The starting design was a nanobody, a single-domain antibody fragment, built against the DUF5753 domain-containing protein from Actinomadura. Every structure and every verdict on binding below was computed, and no experiment stands behind them. Residues are numbered sequentially along each chain, not by an antibody scheme.

Target sequence: MSAATKTATAKTCPAWCAGDHADSADYRHHQGRGITPTFGLYASISWSEPLTATARAMDAGPKVFFKVGDGSLSLTAQQATDLAEVMEELERDDAAGLLRDMVARIERAS

Starting design: QVQLVETGGGLVQAGGSLRLSCAASGSGFIIERAGWFRQAPGKEREFVATIDIGSGKTYYADSVKGRFTISRDNGKNMVYLQMHSLKPEDTAIYYCAAIIFDYDKGPFHEIYWGQGTQVTVSS

A model of the two together, with the target as the first chain:
């Protein structure tokens, strides 16, 4: 895939975005690089940037997609923070660190 | 595939109440946000209310604040719009909408719409 021609303002691409957009009529889809710190853990960030008034009214904001084994969750930054706290209580510092890293990336780009 | 089905529309006199329901069915998705929009004849579809499914946080159009309440029942995959103090200006087709995270399409959201339910408020 070749480098995209710059057609959007810099403020519409969050810093965590890998730059590959999949557009639809209502959205510009942003995705960060997926991170797998160890076997059985995965996270990535996504945001479907609304391009229409109806999509803006429904904007869910950036999400953390988080997988542990066969399970997966789509989390707000607050939910990911709350889950990181639970993971720390369970001594799963690998999972907690991954979640907190995703939240930090979302917050830096906001 | 996800399907959204609205029920509860009908004819009501001004000052009356109605409760709209939206049932979400299907598999392979997560619903993250739901909402209600409405469209009166000859007008563009307008925002009414949204709810974040996870947190329960709600948002309303100014024209319905204090009269309409959006809520959810996650155990039943249901979203509701309780309407009070109805006015003739509320006459419209009401549409349920949802932001769906579809596992097969990767990490991107899609917006899905129901077919709508008619609300008619007579003066």
């Amino acid at each position: 895939m070749s480098a995209a021609t710059k057609t959007a303002t810099a403020k519409t691409c969050p810093a965590w975005c890998a730059g590959d957009h999949a557009d639809s009529a209502d959205y510009r889809h942003h995705q960060g690089r997926g991170i797998t710190p160890t076997f059985g853990l995965y996270a990535s960030i996504s945001w479907s940037e609304p391009l229409t008034a109806t999509a803006r009214a429904m904007d869910a904001g950036p999400k953390v997609f988080f997988k542990v084994g066969d399970g997966s969750l789509s989390l707000t930054a607050q939910q990911a923070t709350d889950l990181a706290e639970v993971m720390e209580e369970l001594e799963r510092d690998d999972a907690a660190g991954l979640l907190r890293d995703m939240v930090a990336r979302i917050e830096r780009a906001s | 595939q996800v399907q959204l089905v609205e029920t509860g529309g009908g004819l009501v006199q001004a000052g009356g109440s109605l409760r709209l329901s939206c049932a979400a069915s299907g598999s392979g998705f997560i619903i993250e946000r739901a909402g209600w929009f409405r469209q009166a004849p000859g007008k563009e579809r307008e925002f009414v209310a949204t709810i974040d499914i996870g947190s329960g946080k709600t948002y309303y159009a100014d024209s319905v604040k204090g009269r309409f309440t959006i809520s959810r029942d996650n155990g039943k995959n249901m979203v509701y719009l309780q309407m009070h103090s109805l006015k003739p200006e509320d006459t419209a087709i009401y549409y349920c909408a949802a932001i769906i995270f579809d596992y097969d399409k990767g990490p991107f959201h899609e917006i899905y719409w129901g077919q709508g339910t008619q609300v008619t408020v007579s003066s």

The modelled nanobody leaned on the target mostly through its long third loop, CDR3. Ile99 and Ile111 lay against the target's Met58, and Ile111 also reached Tyr27. Phe101 and Tyr103 covered the target's Phe65, while Pro107 and Phe108 rested on Gln31 and its surroundings. The backbones of Pro107 and His109 hydrogen-bonded to the target's Ser46 and Ser48. From CDR1, Glu32 formed a salt bridge with the target's Lys63 and a hydrogen bond to Ser74, and Arg33 lay on Met58. Two framework residues, Phe37 and Phe47, added greasy contact around the target's Ala57.

Each design below was made from the best design so far and compared with it.

## Design 1: p.Gly35Thr and p.Tyr103Pro

This design combined p.Gly35Thr in CDR1 with p.Tyr103Pro in CDR3. The pair was predicted to be harmful, so the starting design remained the best design so far. Gly35 had sat close to the target's Met58 with little real contact, and Tyr103 had covered Phe65. The new complex was not modelled with confidence, so its contacts cannot be read. One possible reason is size: glycine has no side chain, and threonine needs room that may not have been there.

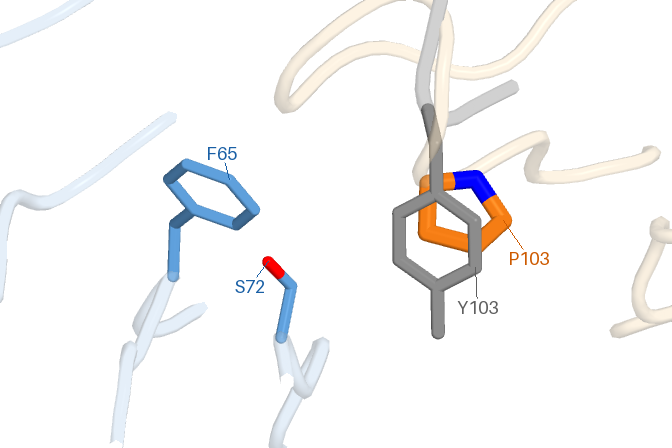
p.Tyr103Pro near the target's Phe65 and Ser72, with the old side chain in gray, the new one in orange and the target's residues in blue. These views use one predicted model apiece and draw its polar contacts as dashes; the discussion ignores those that don't recur across predictions.

## Design 2: p.Ile99Leu, p.Phe101Leu, p.Tyr103Glu and p.Ile111Met

Four CDR3 substitutions were made together: p.Ile99Leu, p.Phe101Leu, p.Tyr103Glu and p.Ile111Met. As a set they were predicted to be helpful, and this became the best design so far. Leu99 still covered the target's Met58 and now reached Tyr27 and Ala60 too. Met111 kept Tyr27 and Met58 and added Ala55. Leu101 held Phe65 but let go of Ser74, and Glu103 had no steady contact in place of the tyrosine's hold on Phe65. The gain may come from flexible, greasy side chains fitting a greasy patch, though no single substitution can be credited.

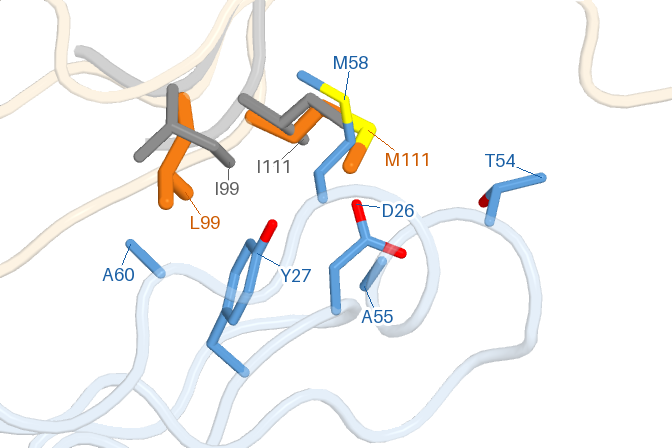
p.Ile111Met and p.Ile99Leu beside the target's Tyr27, Thr54, Ala55, Met58 and Ala60.

## Design 3: p.Asp102Met and p.His109Leu

Two more CDR3 positions changed here, through p.Asp102Met and p.His109Leu. Together they were predicted to be harmless, about level with the best design so far, which was kept. Residue 102 had no steady contact with the target before or after. At 109, the hydrogen bond to the target's Ser48 survived, probably because it comes from the nanobody's backbone, which both residues share.

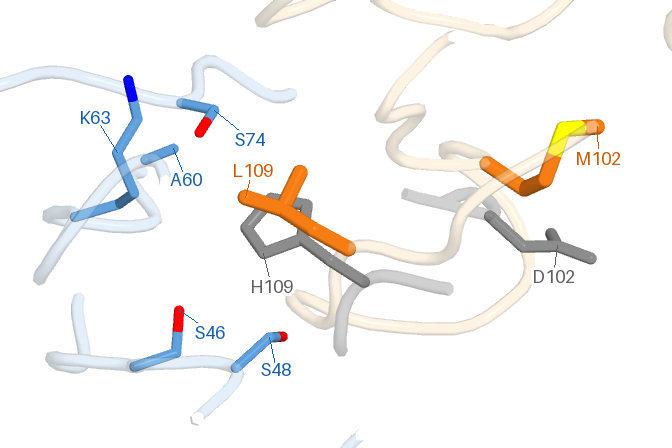
p.His109Leu and p.Asp102Met, with the target's Ser46, Ser48, Ala60, Lys63 and Ser74.

## Design 4: p.Glu32Trp and p.Ala97Thr

The substitutions were p.Glu32Trp in CDR1 and p.Ala97Thr at the start of CDR3. This pair was predicted to be severely harmful, and the best design so far stood. Glu32 had paired with the target's Lys63 and hydrogen-bonded to Ser74. Trp32 lay against Lys63, Ser74 and Leu75 instead, while Thr97 settled on Met58. There was plenty of contact, then, but tryptophan carries no negative charge to answer the lysine, which may be what cost the design.

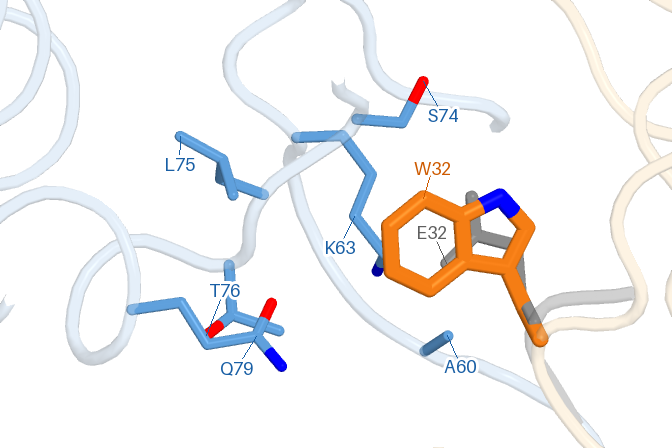
p.Glu32Trp near the target's Ala60, Lys63, Ser74, Leu75, Thr76 and Gln79.

## Design 5: p.Ile30Leu and p.Glu110Gly

Here p.Ile30Leu in CDR1 was joined by p.Glu110Gly in CDR3. The result was predicted to be harmful, and the best design so far was unchanged. Leu30 made somewhat firmer contact with the target's Ser72 than Ile30 had. Glu110, however, had hydrogen-bonded to the target's Ser24 and His29, and Gly110 touched nothing steadily. Glycine has no side chain to make those bonds, a likely part of the loss. Leu99 also lost its hold on Met58.

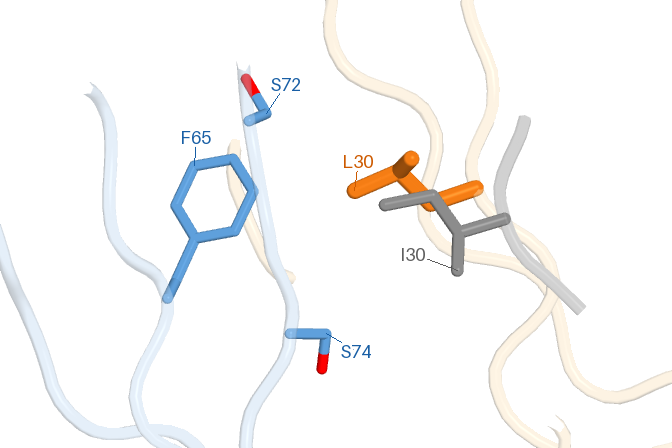
p.Ile30Leu beside the target's Phe65, Ser72 and Ser74.

## Design 6: p.Glu32Asp and p.Ala98Asn

This design carried p.Glu32Asp in CDR1 and p.Ala98Asn in CDR3. The pair was predicted to be helpful, and it became the best design so far. Asp32 kept both the salt bridge to the target's Lys63 and the hydrogen bond to Ser74, and lay more closely against the lysine. Asn98, like the alanine before it, only grazed Met58. Nearby, Ile30 now rested on Ser74 and Met111 reached Thr54, while Arg33 lost Ala60. Aspartate is shorter than glutamate but equally charged, which may suit a close pairing with lysine; the share owed to Asn98 is unknown.

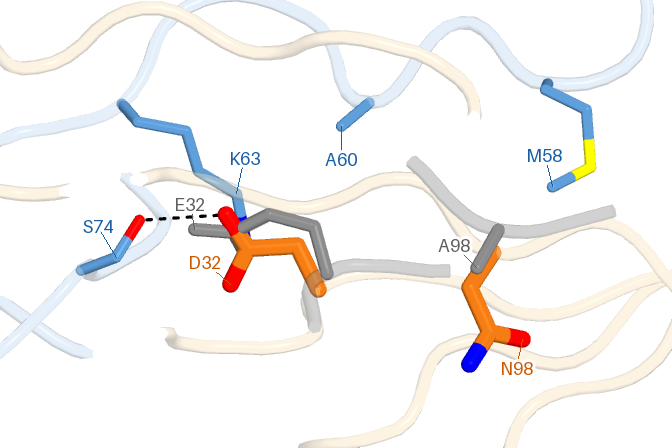
p.Glu32Asp and p.Ala98Asn, with the target's Met58, Ala60, Lys63 and Ser74.

## Design 7: p.Ile30Leu, p.Arg33Lys, p.Ala97Phe and p.Glu103Tyr

Two CDR1 substitutions, p.Ile30Leu and p.Arg33Lys, were combined with two in CDR3, p.Ala97Phe and p.Glu103Tyr. The set was predicted to be severely harmful and was not carried forward. In the best design so far, Ile30 lay on the target's Leu73 and Ser74, Arg33 on Met58, and Glu103 hydrogen-bonded to Ser72, while Ala97 sat near Met58 with slight contact. None of the replacements could be placed with confidence. Phenylalanine is far bulkier than alanine, so crowding at 97 is one possible cause among four changes.

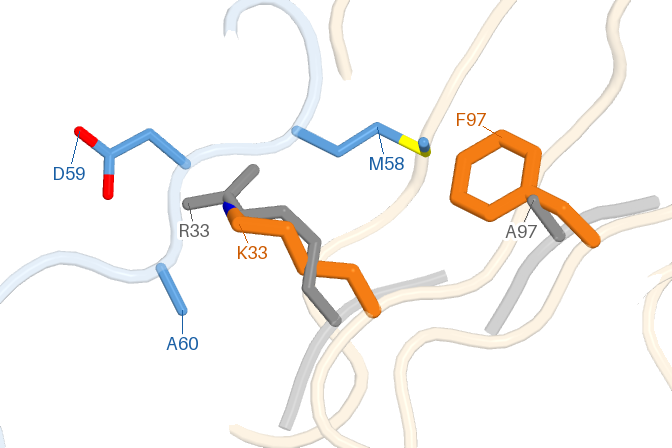
p.Arg33Lys and p.Ala97Phe near the target's Met58, Asp59 and Ala60.

## Design 8: p.Asp32Lys and p.Glu110Arg

Both substitutions, p.Asp32Lys in CDR1 and p.Glu110Arg in CDR3, turned an acidic residue into a basic one. The design was predicted to be severely harmful, leaving the best design so far in place. Asp32 had held the target's Lys63 and Ser74, and Glu110 had hydrogen-bonded to Ser24 and His29. The new complex had no reliable modelled arrangement. A lysine at 32 would bring like charge towards Lys63, a plausible source of repulsion.

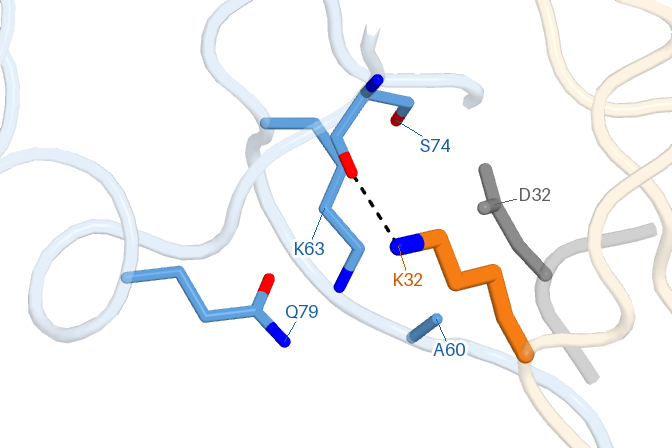
p.Asp32Lys near the target's Ala60, Lys63, Ser74 and Gln79.

## Design 9: p.Asp32Gln, p.Gly54Tyr, p.Phe108Asp and p.Met111Ser

The four substitutions spanned all three loops: p.Asp32Gln in CDR1, p.Gly54Tyr in CDR2, and p.Phe108Asp and p.Met111Ser in CDR3. They were predicted to be severely harmful together, and the best design so far held. Before the change, Asp32 paired with the target's Lys63, Gly54 only brushed Gln79, Phe108 covered Ala22, His29 and Gln31, and Met111 lay across Tyr27, Thr54, Ala55 and Met58. No trustworthy contacts could be read afterwards. Aspartate is small and charged, probably a poor stand-in for the aromatic ring at 108, but the four effects cannot be separated.

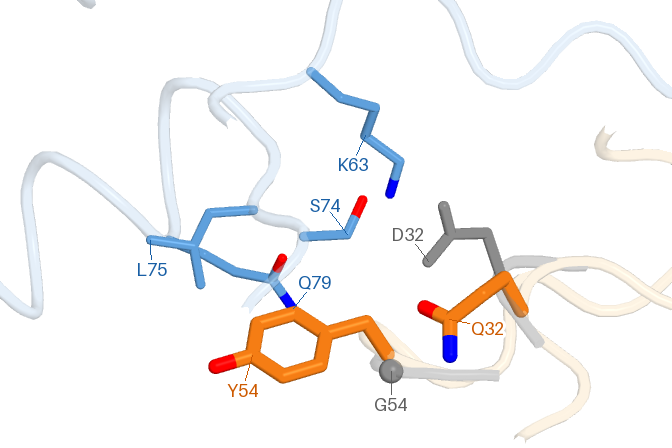
p.Asp32Gln and p.Gly54Tyr, laid onto the earlier design's pose, with the target's Lys63, Ser74, Leu75 and Gln79.

## Design 10: p.Asp32Ala, p.Arg33Glu, p.His109Asn and p.Glu110Ala

This design paired p.Asp32Ala and p.Arg33Glu in CDR1 with p.His109Asn and p.Glu110Ala in CDR3. It was predicted to be severely harmful, so the best design so far went forward again. The old residues had supplied the salt bridge to the target's Lys63, the cover over Met58, the backbone hydrogen bond to Ser48, and the hydrogen bonds to Ser24 and His29. The model gave no dependable view of what replaced them. Alanine's side chain can form neither salt bridges nor hydrogen bonds, which may have hurt at both 32 and 110.

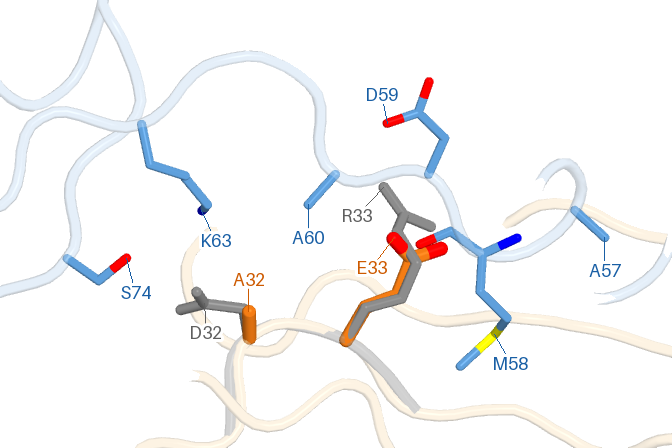
p.Arg33Glu and p.Asp32Ala, laid onto the earlier design's pose, with the target's Ala57, Met58, Asp59, Ala60, Lys63 and Ser74.

## Design 11: p.Ser55Asp and p.Asp102Glu

The changes were p.Ser55Asp in CDR2 and p.Asp102Glu in CDR3. Together they were predicted to be helpful, and this became the best design so far. Yet neither new side chain touched the target steadily: Ser55 had only grazed Gln79, and residue 102 had made no steady contact before either. Glu103 did come to rest on the target's Ser72, but the contacts do not really explain the improvement.

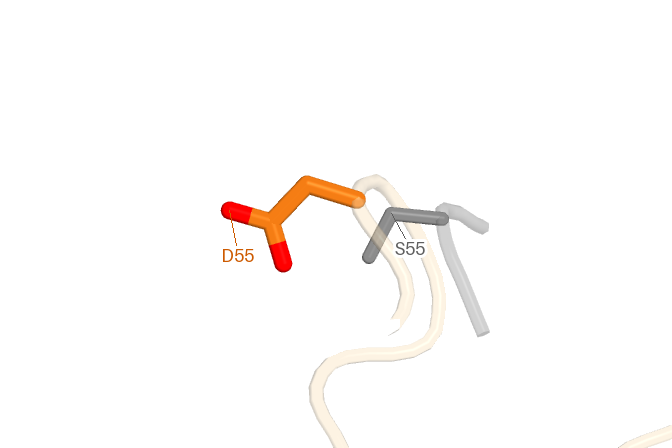
p.Ser55Asp in CDR2, with no target residue close enough to be drawn.

## Design 12: p.Arg33Lys and p.Leu99Thr

One CDR1 substitution, p.Arg33Lys, was combined with one in CDR3, p.Leu99Thr. The pair was predicted to be harmful, and the best design so far stayed as it was. Lys33 reproduced the arginine's modelled contacts, covering the target's Met58 and hydrogen-bonding to the backbone of Asp59. Thr99 kept Met58 but lost Tyr27 and Ala60. Threonine is smaller and less greasy than leucine, so it probably covered this patch less well.

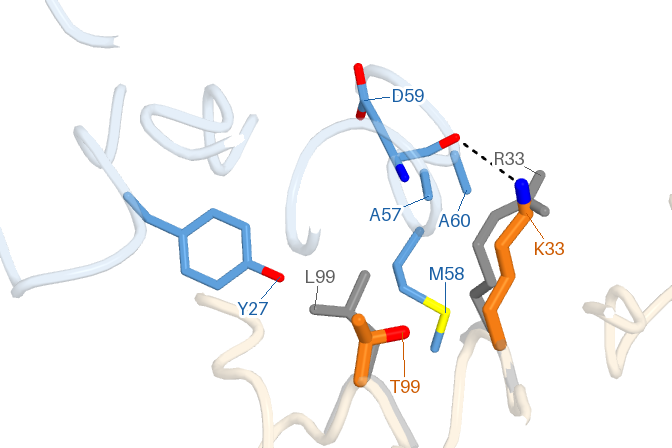
p.Arg33Lys and p.Leu99Thr near the target's Tyr27, Ala57, Met58, Asp59 and Ala60.

## Design 13: p.Gly54Asp, p.Leu99Phe, p.Pro107Leu and p.Glu110Gln

A CDR2 substitution, p.Gly54Asp, accompanied three in CDR3: p.Leu99Phe, p.Pro107Leu and p.Glu110Gln. The combination was predicted to be severely harmful and was set aside. Leu99 had lain on the target's Tyr27, Met58 and Ala60. Pro107 had covered Gln31, Ser46 and Phe65, with a backbone hydrogen bond to Ser46, and Glu110 had bonded to Ser24 and His29. Gly54 had barely met Gln79. With no confident model of the new complex, the culprit stays hidden, though phenylalanine may be too bulky for the place leucine filled at 99.

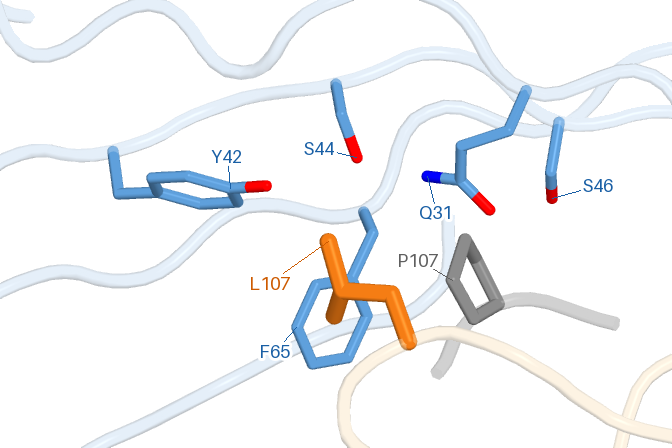
p.Pro107Leu beside the target's Gln31, Tyr42, Ser44, Ser46 and Phe65.

## Design 14: p.Asn98Trp and p.Met111Tyr

Two CDR3 substitutions, p.Asn98Trp and p.Met111Tyr, made up this design. They were predicted to be severely harmful, and the best design so far was retained. Trp98 touched the target's Met58 as lightly as Asn98 had. Tyr111 kept Tyr27, Thr54 and Ala55 and gained a hydrogen bond to Asp26, but gave up Met58. A stiff aromatic ring may follow this greasy patch less well than flexible methionine, yet the contacts alone do not account for so large a drop.

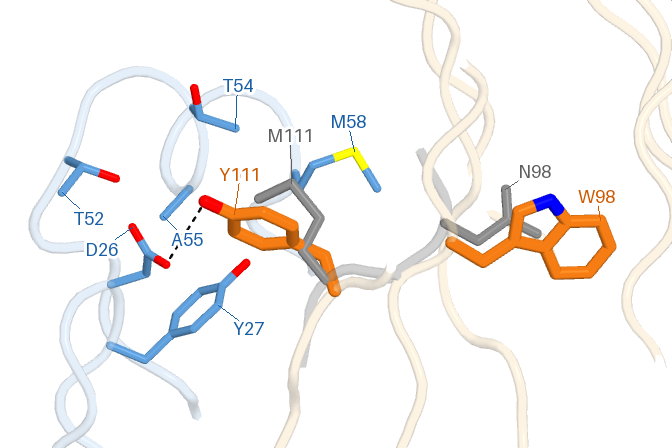
p.Met111Tyr and p.Asn98Trp, with the target's Asp26, Tyr27, Thr52, Thr54, Ala55 and Met58.

## Design 15: p.Asp32Arg and p.Phe108Tyr

Here p.Asp32Arg in CDR1 was tried with p.Phe108Tyr in CDR3. The pair was predicted to be severely harmful, and the best design so far remained. Arg32 found hydrogen bonds to the target's Gln79 and to the backbone of Ser74, but it placed a positive charge close to Lys63. Tyr108 stayed on His29 and lost Gln31. Repulsion between the two positive charges probably outweighed the new bonds.

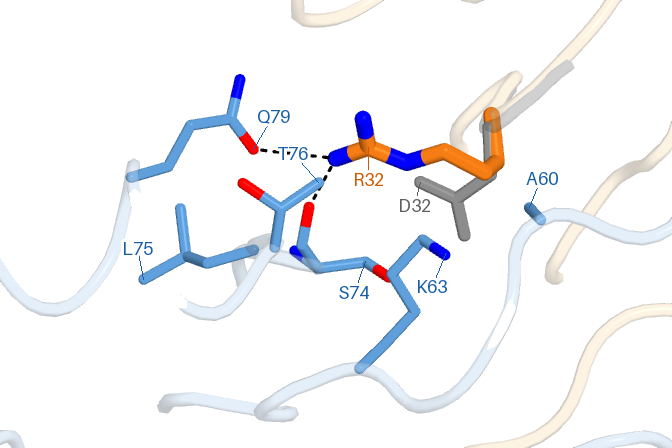
p.Asp32Arg near the target's Ala60, Lys63, Ser74, Leu75, Thr76 and Gln79.

## Design 16: p.Asp32Pro and p.Leu101Ile

The substitutions were p.Asp32Pro in CDR1 and p.Leu101Ile in CDR3. Together they were predicted to be harmful, and they were not kept. Pro32 only skimmed the target's Lys63 and Ser74, where Asp32 had made a salt bridge and a hydrogen bond. Ile101 lost Phe65 and merely brushed Ser74. Proline has no charge to offer the lysine, a likely part of the cost.

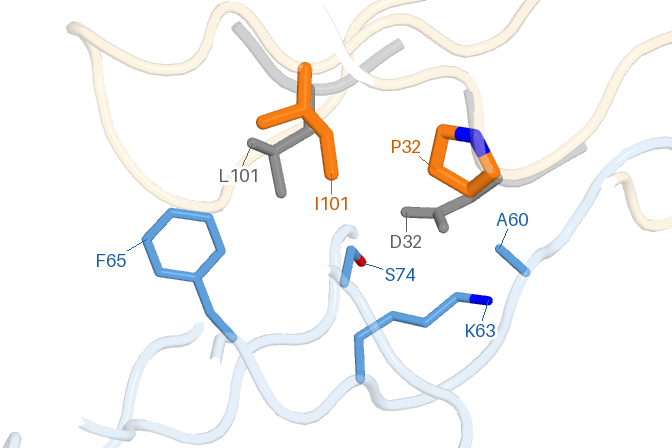
p.Asp32Pro and p.Leu101Ile, with the target's Ala60, Lys63, Phe65 and Ser74.

## The overall best design

The overall best was Design 11, predicted to be a large improvement on the starting design. It carried eight substitutions: p.Glu32Asp, p.Ser55Asp, p.Ile99Leu, p.Phe101Leu, p.Tyr103Glu, p.Ala98Asn, p.Asp102Glu and p.Ile111Met.

Final design: QVQLVETGGGLVQAGGSLRLSCAASGSGFIIDRAGWFRQAPGKEREFVATIDIGDGKTYYADSVKGRFTISRDNGKNMVYLQMHSLKPEDTAIYYCANLILEEDKGPFHEMYWGQGTQVTVSS

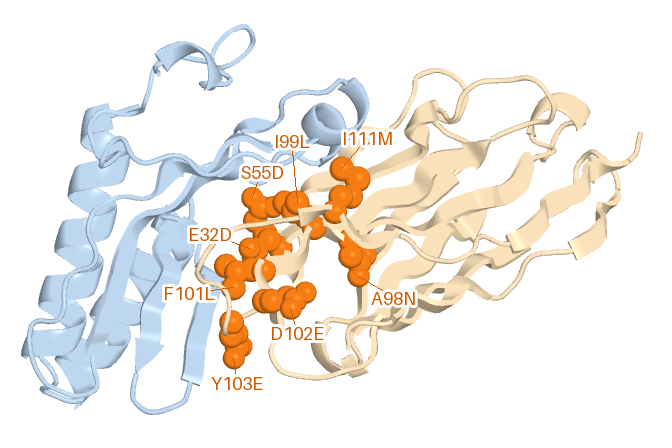
The whole final complex, with the target in pale blue, the binder in pale orange and the side chains that differ from the start shown as orange spheres.

## What this target wants from a binder

Every design changed at least two positions, so these lessons are what the predictions favor, not proof about single residues.

The clearest preference is for an acid at binder position 32, facing the target's Lys63 and Ser74. Glutamate and aspartate both served there, while every design with a neutral or basic residue was predicted to be worse. Glutamate at 110, near the target's Ser24 and His29, follows a similar pattern: glycine, arginine, alanine and glutamine all appeared in harmful designs, always with companions.

The greasy patch around the target's Tyr27 and Met58 favors medium-sized, flexible side chains, with leucine at 99 and methionine at 111. Threonine or phenylalanine at 99, and serine or tyrosine at 111, came with losses. Leucine at 101 suits the target's Phe65, and phenylalanine at 108 suits His29 and Gln31. Arginine at 33 and proline at 107 are best kept, although their replacements were never tested alone.

Position 109 looks more forgiving, since its backbone makes the key bond and leucine was tolerated. Positions 55 and 102 can matter without steady contact, for reasons the models leave open. What to avoid, above all, is positive charge near Lys63; bulk at the tight positions 35 and 97 is also a risk.